Researcher: The target is a phosphopantetheine-containing protein from Enterobacterales: MEKYQQVYDTLCEMICDAKDLDASQLSPEMPLPQLKLDSLDYVEMMVLAKREFGVTLNAEMFIEHPNMTLGELCHVLAEQKK

The starting antibody Fv is: VH: QVQLQESGPGLVKPSETLSLTCTVSGFSVDEYMLHWVRQAPGKGLEWLGVIILEIITHYNTPFTSRLTISVDTSKNQFSLKLSSVTAADTAVYYCARYSRLEPPHWGQGTLVTVSS VL: EIVLTQSPDFQSVTPKEKVTITCRASQSVEKYLHWYQQKPDQSPKLLIKHATKLESGIPSRFSGSGSGTDFTLTINSLEAEDAATYYCQQYFTLRFTFGQGTKLEIK

A model of the two together, with the target as the first chain:
């Protein structure tokens, strides 16, 4: 729970900074495509995951789960967080 | 404190390989997007390329056949090699840490002169 | 490649006057644009990030505006220390590009 919330807060800060959004516009149920992320934003997320959580993500995860929600991504990161 | 410092020979002969190292502190080279940029005397800034997570590289189109960017995590350094140099490669070379999520951090730059 | 075209290339300016420098992108870069100041023998210094956000430690006489393809750097009351070359830089794509630079000199 504390790992999940820490991951969620970190990802929300990144997304808000990158897309000029307010934190109130985000929720765990939100599918990632709703954020209108481009390919560079996904690369930035992979970099952040490695730096902040020690987790190596790959692009195939996003391709295989095109409607992944923000909460689902946070669970993946929290389960693998070192 | 985040710091980047370029080092290498100031003089390189034509046709040889220009080799530079960026030594960093305050962060790990395998956790960021790391860039090389140069500036010829009296000219503007020219992006050369990036290395991402020590493996993924993208180079500016004119340099794809001559440029190699690599990482040495044991020394916390990343490097530039530019082969077959000419006088047109004379420039101040900067290393930088930069992405959409991180403010840019630049090295102080190092002048490399290509001359006989 | 996204080309950034600055205007003017050079400007000689009287202290205390307002200076406006423009940057036009060949395609939209949204707000992914920085402004830098560079003095001789120094690395570029960040002034404005993300088109409009003043960097910490930069005097409030500097401001940035615009989005998409048209951007402006404004120095509201020029100081002698502001004599430098100014560059815009887009980071919308992984392949960064820079404007050709605008040199400001003091009359």
């Amino acid at each position: 729970m504390e790992k999940y919330q820490q991951v969620y807060d970190t990802l929300c800060e990144m997304i808000c900074d990158a897309k000029d959004l307010d934190a109130s516009q985000l929720s765990p149920e939100m599918p990632l495509p709703q954020l209108k992320l481009d390919s560079l934003d996904y690369v930035e997320m992979m970099v952040l995951a490695k730096r902040e959580f020690g987790v190596t993500l790959n692009a195939e995860m996003f391709i295989e789960h095109p409607n992944m929600t923000l909460g689902e991504l946070c669970h993946v990161l929290a389960e693998q967080k070192k | 404190q985040v710091q980047l410092q370029e080092s290498g020979p100031g003089l390189v002969k034509p046709s040889e390989t220009l080799s530079l190292t960026c030594t960093v502190s305050g962060f790990s080279v395998d956790e960021y997007m790391l860039h090389w940029v140069r500036q010829a005397p009296g000219k503007g800034l020219e992006w050369l390329g990036v290395i991402i997570l020590e493996i993924i590289t993208h180079y500016n189109t004119p340099f794809t056949s001559r440029l190699t960017i690599s990482v040495d995590t044991s020394k916390n350094q990343f490097s530039l090699k530019l082969s077959s140099v000419t006088a047109a490669d004379t420039a101040v070379y900067y290393c930088a840490r930069y992405s959409r999520l991180e403010p840019p951090h630049w090295g102080q730059g190092t002048l490399v002169t290509v001359s006989s | 490649e996204i080309v950034l075209t600055q205007s003017p290339d050079f400007q000689s300016v009287t202290p205390k006057e307002k200076v406006t420098i423009t940057c036009r992108a060949s395609q939209s870069v949204e707000k992914y644009l920085h402004w830098y100041q560079q003095k001789p023998d120094q690395s570029p210094k960040l002034l404005i990030k993300h088109a409009t956000k003043l960097e910490s430690g930069i005097p409030s006489r500097f401001s940035g505006s615009g989005s998409g393809t048209d951007f402006t750097l404004t120095i509201n009351s020029l100081e002698a220390e502001d004599a430098a070359t100014y560059y815009c830089q887009q980071y919308f794509t992984l392949r960064f590009t820079f404007g050709q630079g605008t040199k400001l000199e003091i009359k």

Where do they meet?

Modeller: At a mostly helical site. The target offers nonpolar L40, V43 and V47, acidic D20, D38, D41 and E44, and basic K50 and R51. Antibody residues are marked heavy or light and numbered sequentially along each chain. All structures and outcomes here are computed predictions about the interface, not measurements.

Researcher: Assume light H50G and T93N are introduced. Light H50 hydrogen-bonds to target D20, and light T93 grazes target L40. Is binding predicted to drop?

Modeller: No, it's predicted to rise, and this design becomes the parent sequence. The glycine has no stable contact, and the asparagine still grazes target L40. Elsewhere, heavy E31 gains a backbone hydrogen bond with target R51, and heavy L53 reaches target M46. The antibody may settle differently, but neither replacement can be credited alone.

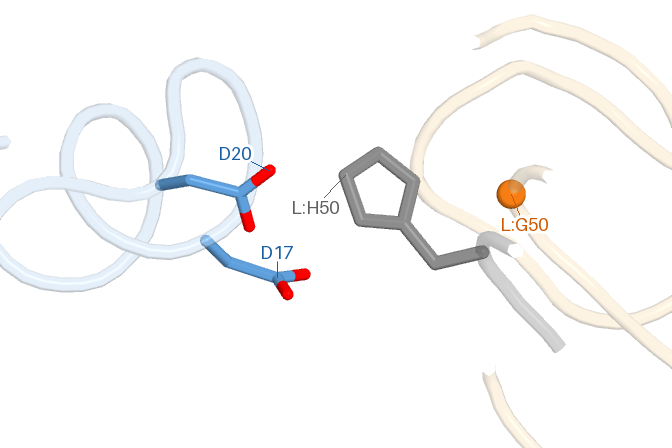
Light H50G near target D17 and D20, with the old side chain gray, the new residue orange and target residues blue. The close-ups each come from a single predicted structure, whose polar contacts are dashed; only those that persist from model to model count as bonds in the text.

Researcher: Heavy L53 lies against target M46, V47 and K50. Heavy R100 forms salt bridges with target D38 and D41 and contacts L40 and E44. Does heavy L53W with R100Y favour or disfavour binding?

Modeller: It strongly disfavours predicted binding. No reliable pose emerges, so the new contacts are unknown. Lost charge pairing or added bulk could be responsible.

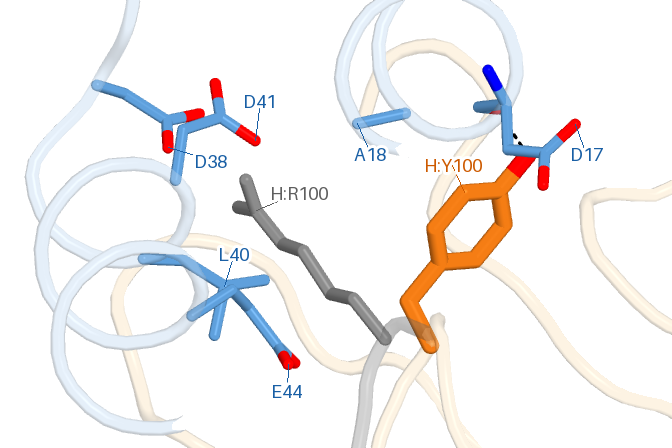
Heavy R100Y with target D38, L40, D41 and E44.

Researcher: Up, down or flat for heavy L53E with I56F? In CDR-H2, the leucine covers target M46, V47 and K50, while the isoleucine brushes M46.

Modeller: Far down, by prediction. The glutamate rests on target V47 and hydrogen-bonds to its backbone, but loses M46 and K50. The phenylalanine finds no lasting partner. A charge probably suits this greasy patch poorly, though the two effects aren't separated.

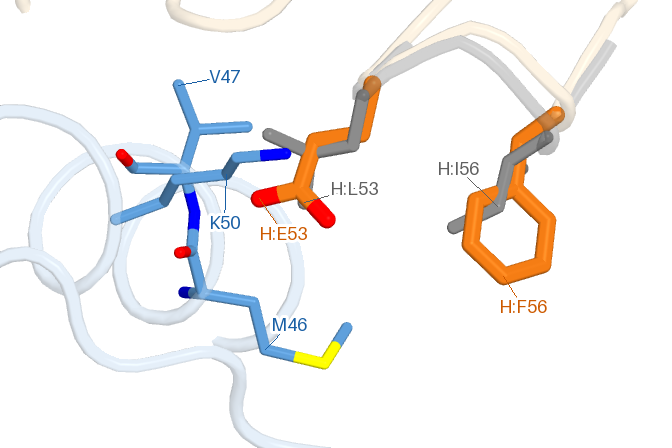
Heavy L53E and I56F with target M46, V47 and K50.

Researcher: Heavy E31, in CDR-H1, leans on target R51 and shares a backbone hydrogen bond with it. With heavy E31D, is binding predicted to drop?

Modeller: Yes, it's predicted to drop. The shorter aspartate keeps both interactions and adds a salt bridge to target K50, so the contacts don't explain the loss.

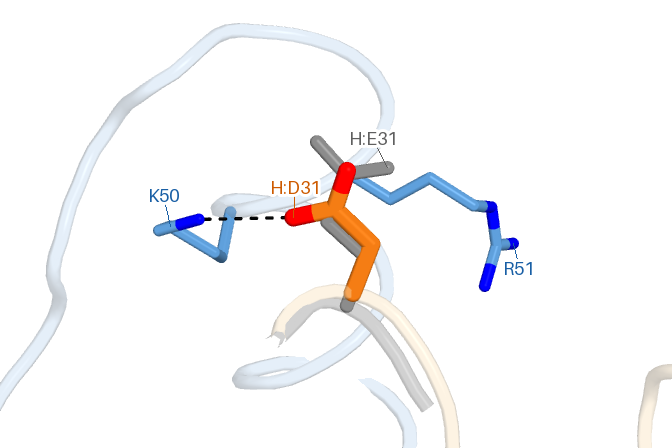
Heavy E31D beside target K50 and R51.

Researcher: Heavy S99, in CDR-H3, hydrogen-bonds to target E44. Comment on whether heavy S99H favours binding.

Modeller: It's predicted to disfavour binding severely, and the antibody can't be placed with confidence. Serine offers a hydroxyl on a very small side chain, and a histidine ring may simply not fit there.

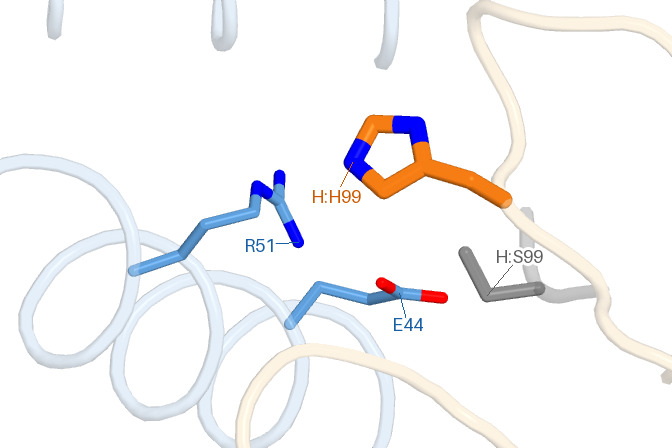
Heavy S99H, laid onto the parent sequence's pose, near target E44 and R51.

Researcher: Heavy E31A with I56N changes the glutamate against target R51 and the isoleucine skimming target M46. Up, down or flat?

Modeller: Predicted flat, so the parent sequence stays. The alanine contacts target K50 and R51 without the backbone hydrogen bond, the asparagine has no regular contact, and heavy L101 picks up target D17. Neither original side chain seems essential.

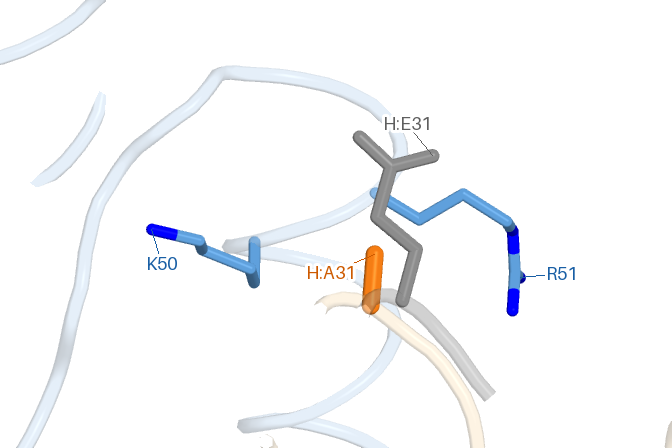
Heavy E31A beside target K50 and R51.

Researcher: Light Y91, in CDR-L3, only just reaches target L40. Assume light Y91W is introduced. Is binding expected to fall?

Modeller: Yes, it's expected to fall. Tryptophan makes the same marginal contact. Light F96 now meets target L40, but the hydrogen bonds from heavy E31 to target R51 and heavy S99 to target E44 disappear. The larger ring may nudge the heavy loops out of position.

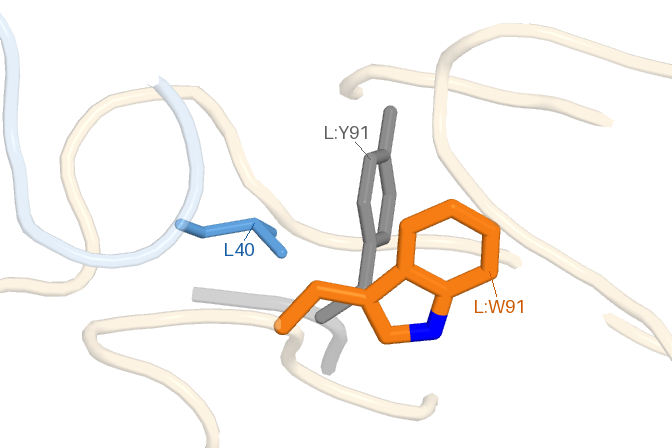
Light Y91W near target L40.

Researcher: Does heavy R100Y favour binding when paired with light F92L? The arginine bridges target D38 and D41, and the phenylalanine faintly touches target D38 and L40.

Modeller: The pair greatly disfavours modelled binding and gives no dependable pose. Both designs containing heavy R100Y behave this way, which points to that replacement, although neither isolates it.

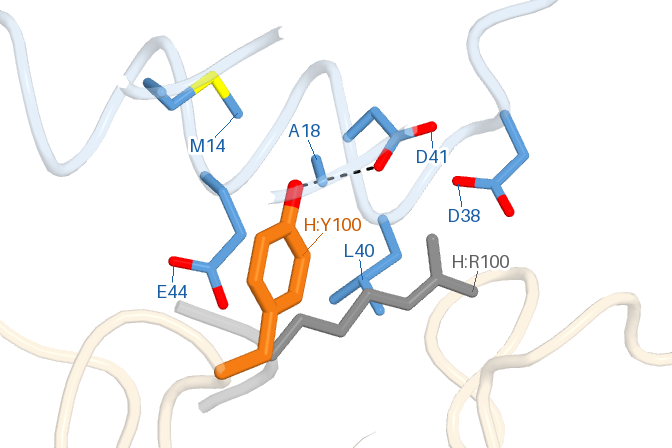
Heavy R100Y among target M14, A18, D38, L40, D41 and E44.

Researcher: In the parent sequence, heavy M33 in CDR-H1 sits loosely by target L40, V43, E44 and V47. Which way does heavy M33F move binding?

Modeller: Up, in the prediction, and it joins the parent sequence. Phenylalanine packs against all those residues. A broad, rigid ring probably fills this largely nonpolar helical surface better than flexible methionine does.

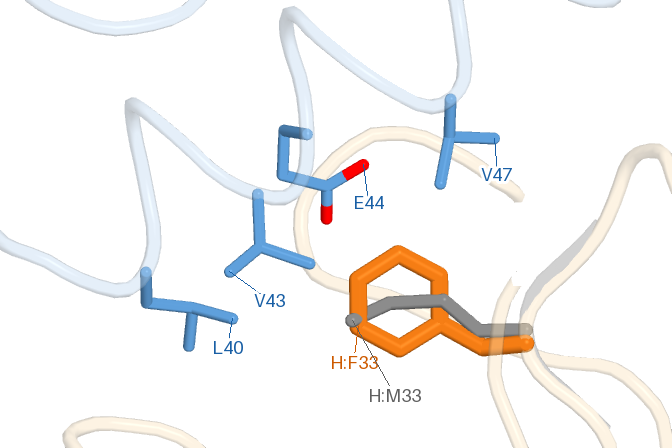
Heavy M33F with target L40, V43, E44 and V47.

Researcher: Heavy Y32 rests on target R51, and heavy R100 pairs with target D38 and D41. Given heavy Y32P and R100K, is binding predicted to drop?

Modeller: Yes, it's predicted to drop steeply, with no trustworthy pose to inspect. Lysine keeps the charge but lacks arginine's forked hydrogen-bonding group, while proline removes a ring and may distort CDR-H1. Either could account for it.

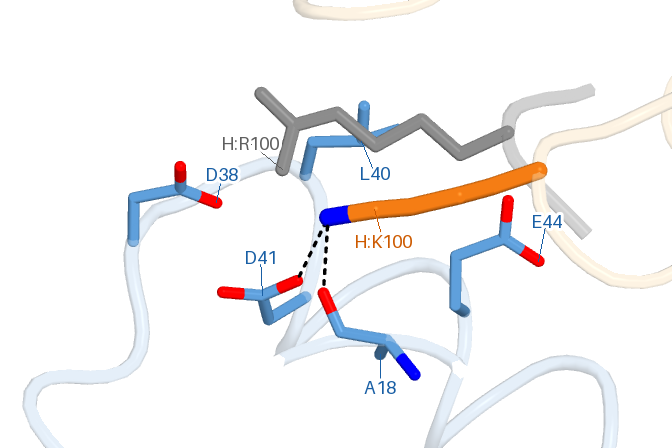
Heavy R100K with target D38, L40, D41 and E44.

Researcher: Comment on heavy I55T with light Y91I. The heavy isoleucine has no consistent target contact, and the light tyrosine grazes target L40.

Modeller: This design favours predicted binding, and both replacements enter the parent sequence. The threonine remains unengaged, and the new isoleucine still only grazes. However, light K31 gains a salt bridge with target D20 and light F96 settles on target L40, while heavy R100 loses its packing against target E44. The benefit looks indirect and can't be assigned to one replacement.

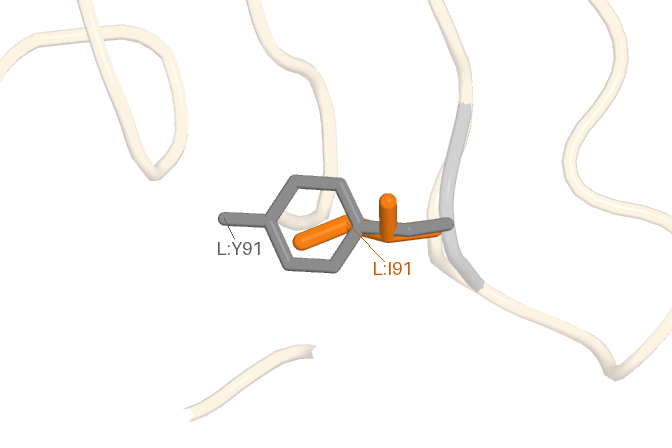
Light Y91I, with no target residue close enough to be drawn.

Researcher: Heavy E102 forms a salt bridge with target R51, and light F92 skims target D38 and L40. Up, down or flat for heavy E102W with light F92K?

Modeller: Down, as computed. Tryptophan lies against target R51 and lysine pairs with target D38, while heavy E31 loses its backbone hydrogen bond. The new salt bridge may not repay the polar interactions lost at target R51.

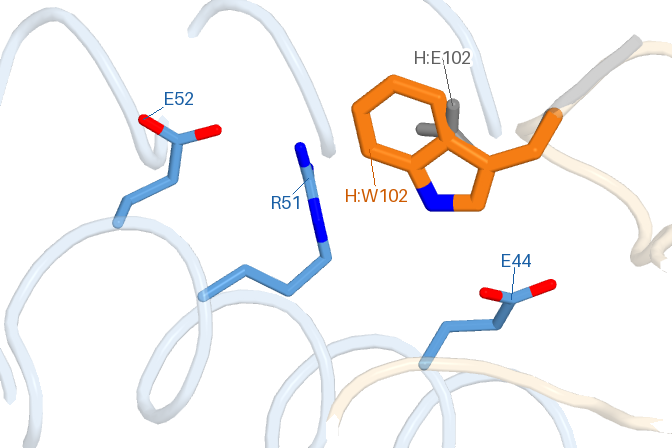
Heavy E102W with target E44, R51 and E52.

Researcher: Assume heavy E31I and L101K. The glutamate contacts target R51, and the leucine nestles among target M14, D17, A18 and E44. Is binding predicted to weaken?

Modeller: Yes, it's predicted to weaken. The isoleucine keeps the target R51 contacts and adds K50. The lysine retains a backbone hydrogen bond to target E44 but trades the leucine's packing for a salt bridge with target D17. Heavy E54 gains a bridge to target K50, and light K53 loses its own to target D20. Lost nonpolar packing is a plausible cause, though not an isolated one.

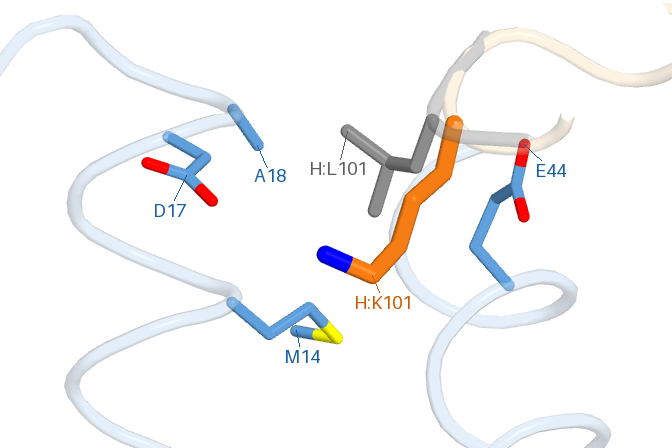
Heavy L101K with target M14, D17, A18 and E44.

Researcher: Does heavy R100W alone favour or disfavour binding? It removes the arginine that bridges target D38 and D41 and lies on L40.

Modeller: It disfavours predicted binding. Tryptophan keeps the packing on target L40 and the backbone hydrogen bond to E44, but can't form the salt bridges. Light Y32 takes over from light F96 against target L40. This suggests that arginine's charge matters beyond its bulk.

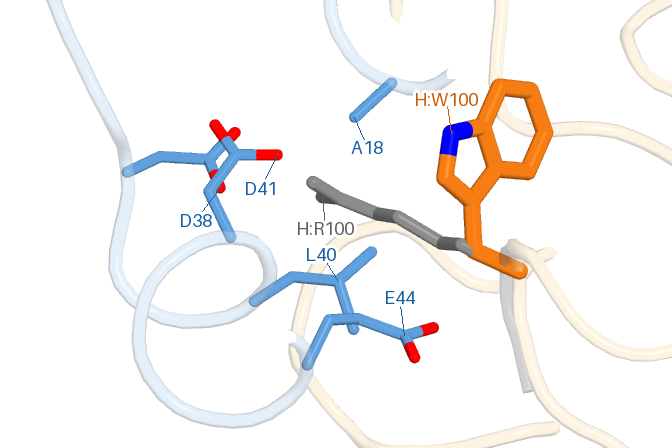
Heavy R100W with target D38, L40, D41 and E44.

Researcher: Light F92 brushes target D38 and L40, and light L94 presses on that same leucine. Up, down or flat for light F92Y with L94N?

Modeller: Flat, as modelled, so neither is carried forward. Tyrosine makes the same faint contacts, and asparagine lets go of the target. The packing from light L94 appears dispensable in this design.

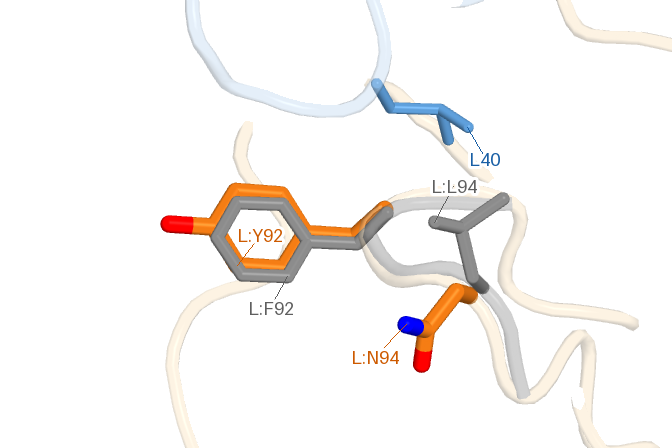
Light F92Y and L94N near target L40.

Researcher: Heavy F33 covers target L40, V43, E44 and V47, and heavy S99 hydrogen-bonds to target E44. With heavy F33I and S99N, is binding expected to drop?

Modeller: Yes, a drop is expected. Isoleucine retains only target V47, and asparagine touches target E44 without the hydrogen bond. Heavy L101 also loses its hold on target M14 and E44. Together the replacements seem to loosen the centre of the interface.

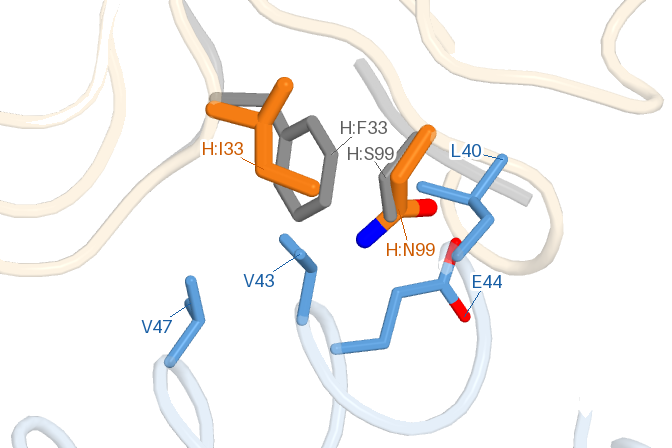
Heavy F33I and S99N with target L40, V43, E44 and V47.

Researcher: Heavy Y32 packs against target R51, and heavy E102 pairs with its charge. Does heavy Y32W with E102D favour or disfavour binding?

Modeller: It's predicted to do neither, and the parent sequence stands. Tryptophan keeps the packing and aspartate keeps the salt bridge, though it sits near the like charge of target E44. Preserving a ring and an acid is probably enough.

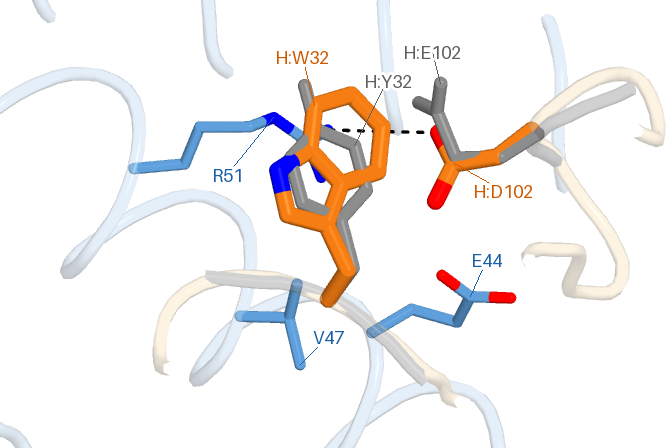
Heavy Y32W and E102D with target E44, V47 and R51.

Researcher: Which design ranks highest overall?

Modeller: The one carrying heavy M33F and I55T with light H50G, Y91I and T93N. Its predicted binding is far better than the start's, and its interface is modelled with confidence.

Its sequence is: VH: QVQLQESGPGLVKPSETLSLTCTVSGFSVDEYFLHWVRQAPGKGLEWLGVIILETITHYNTPFTSRLTISVDTSKNQFSLKLSSVTAADTAVYYCARYSRLEPPHWGQGTLVTVSS VL: EIVLTQSPDFQSVTPKEKVTITCRASQSVEKYLHWYQQKPDQSPKLLIKGATKLESGIPSRFSGSGSGTDFTLTINSLEAEDAATYYCQQIFNLRFTFGQGTKLEIK

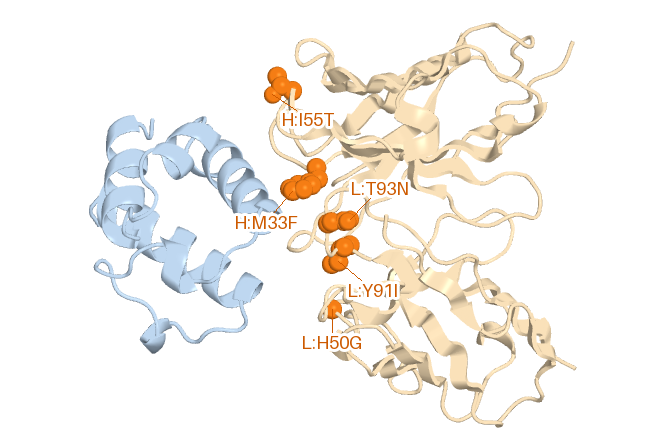
The whole final complex, with the target pale blue, the antibody pale orange and side chains that differ from the start as orange spheres.

Researcher: What does this target want from a binder?

Modeller: The predictions favour nonpolar packing flanked by matched charges, mostly from the heavy chain. That means an aromatic heavy F33 over target L40, V43, E44 and V47, heavy L53 against target M46 and V47, and heavy L101 against target M14 and A18. Around them, they favour heavy R100 for target D38 and D41, small heavy S99 for target E44, and a ring at heavy 32 with an acid at heavy 102 for target R51. Light K31 and K53 complement target D20.

They argue against replacing heavy R100, against more bulk at heavy 99 or light 91 and, from paired replacements only, against charges at heavy 53 or 101. An added salt bridge does not by itself ensure better predicted binding.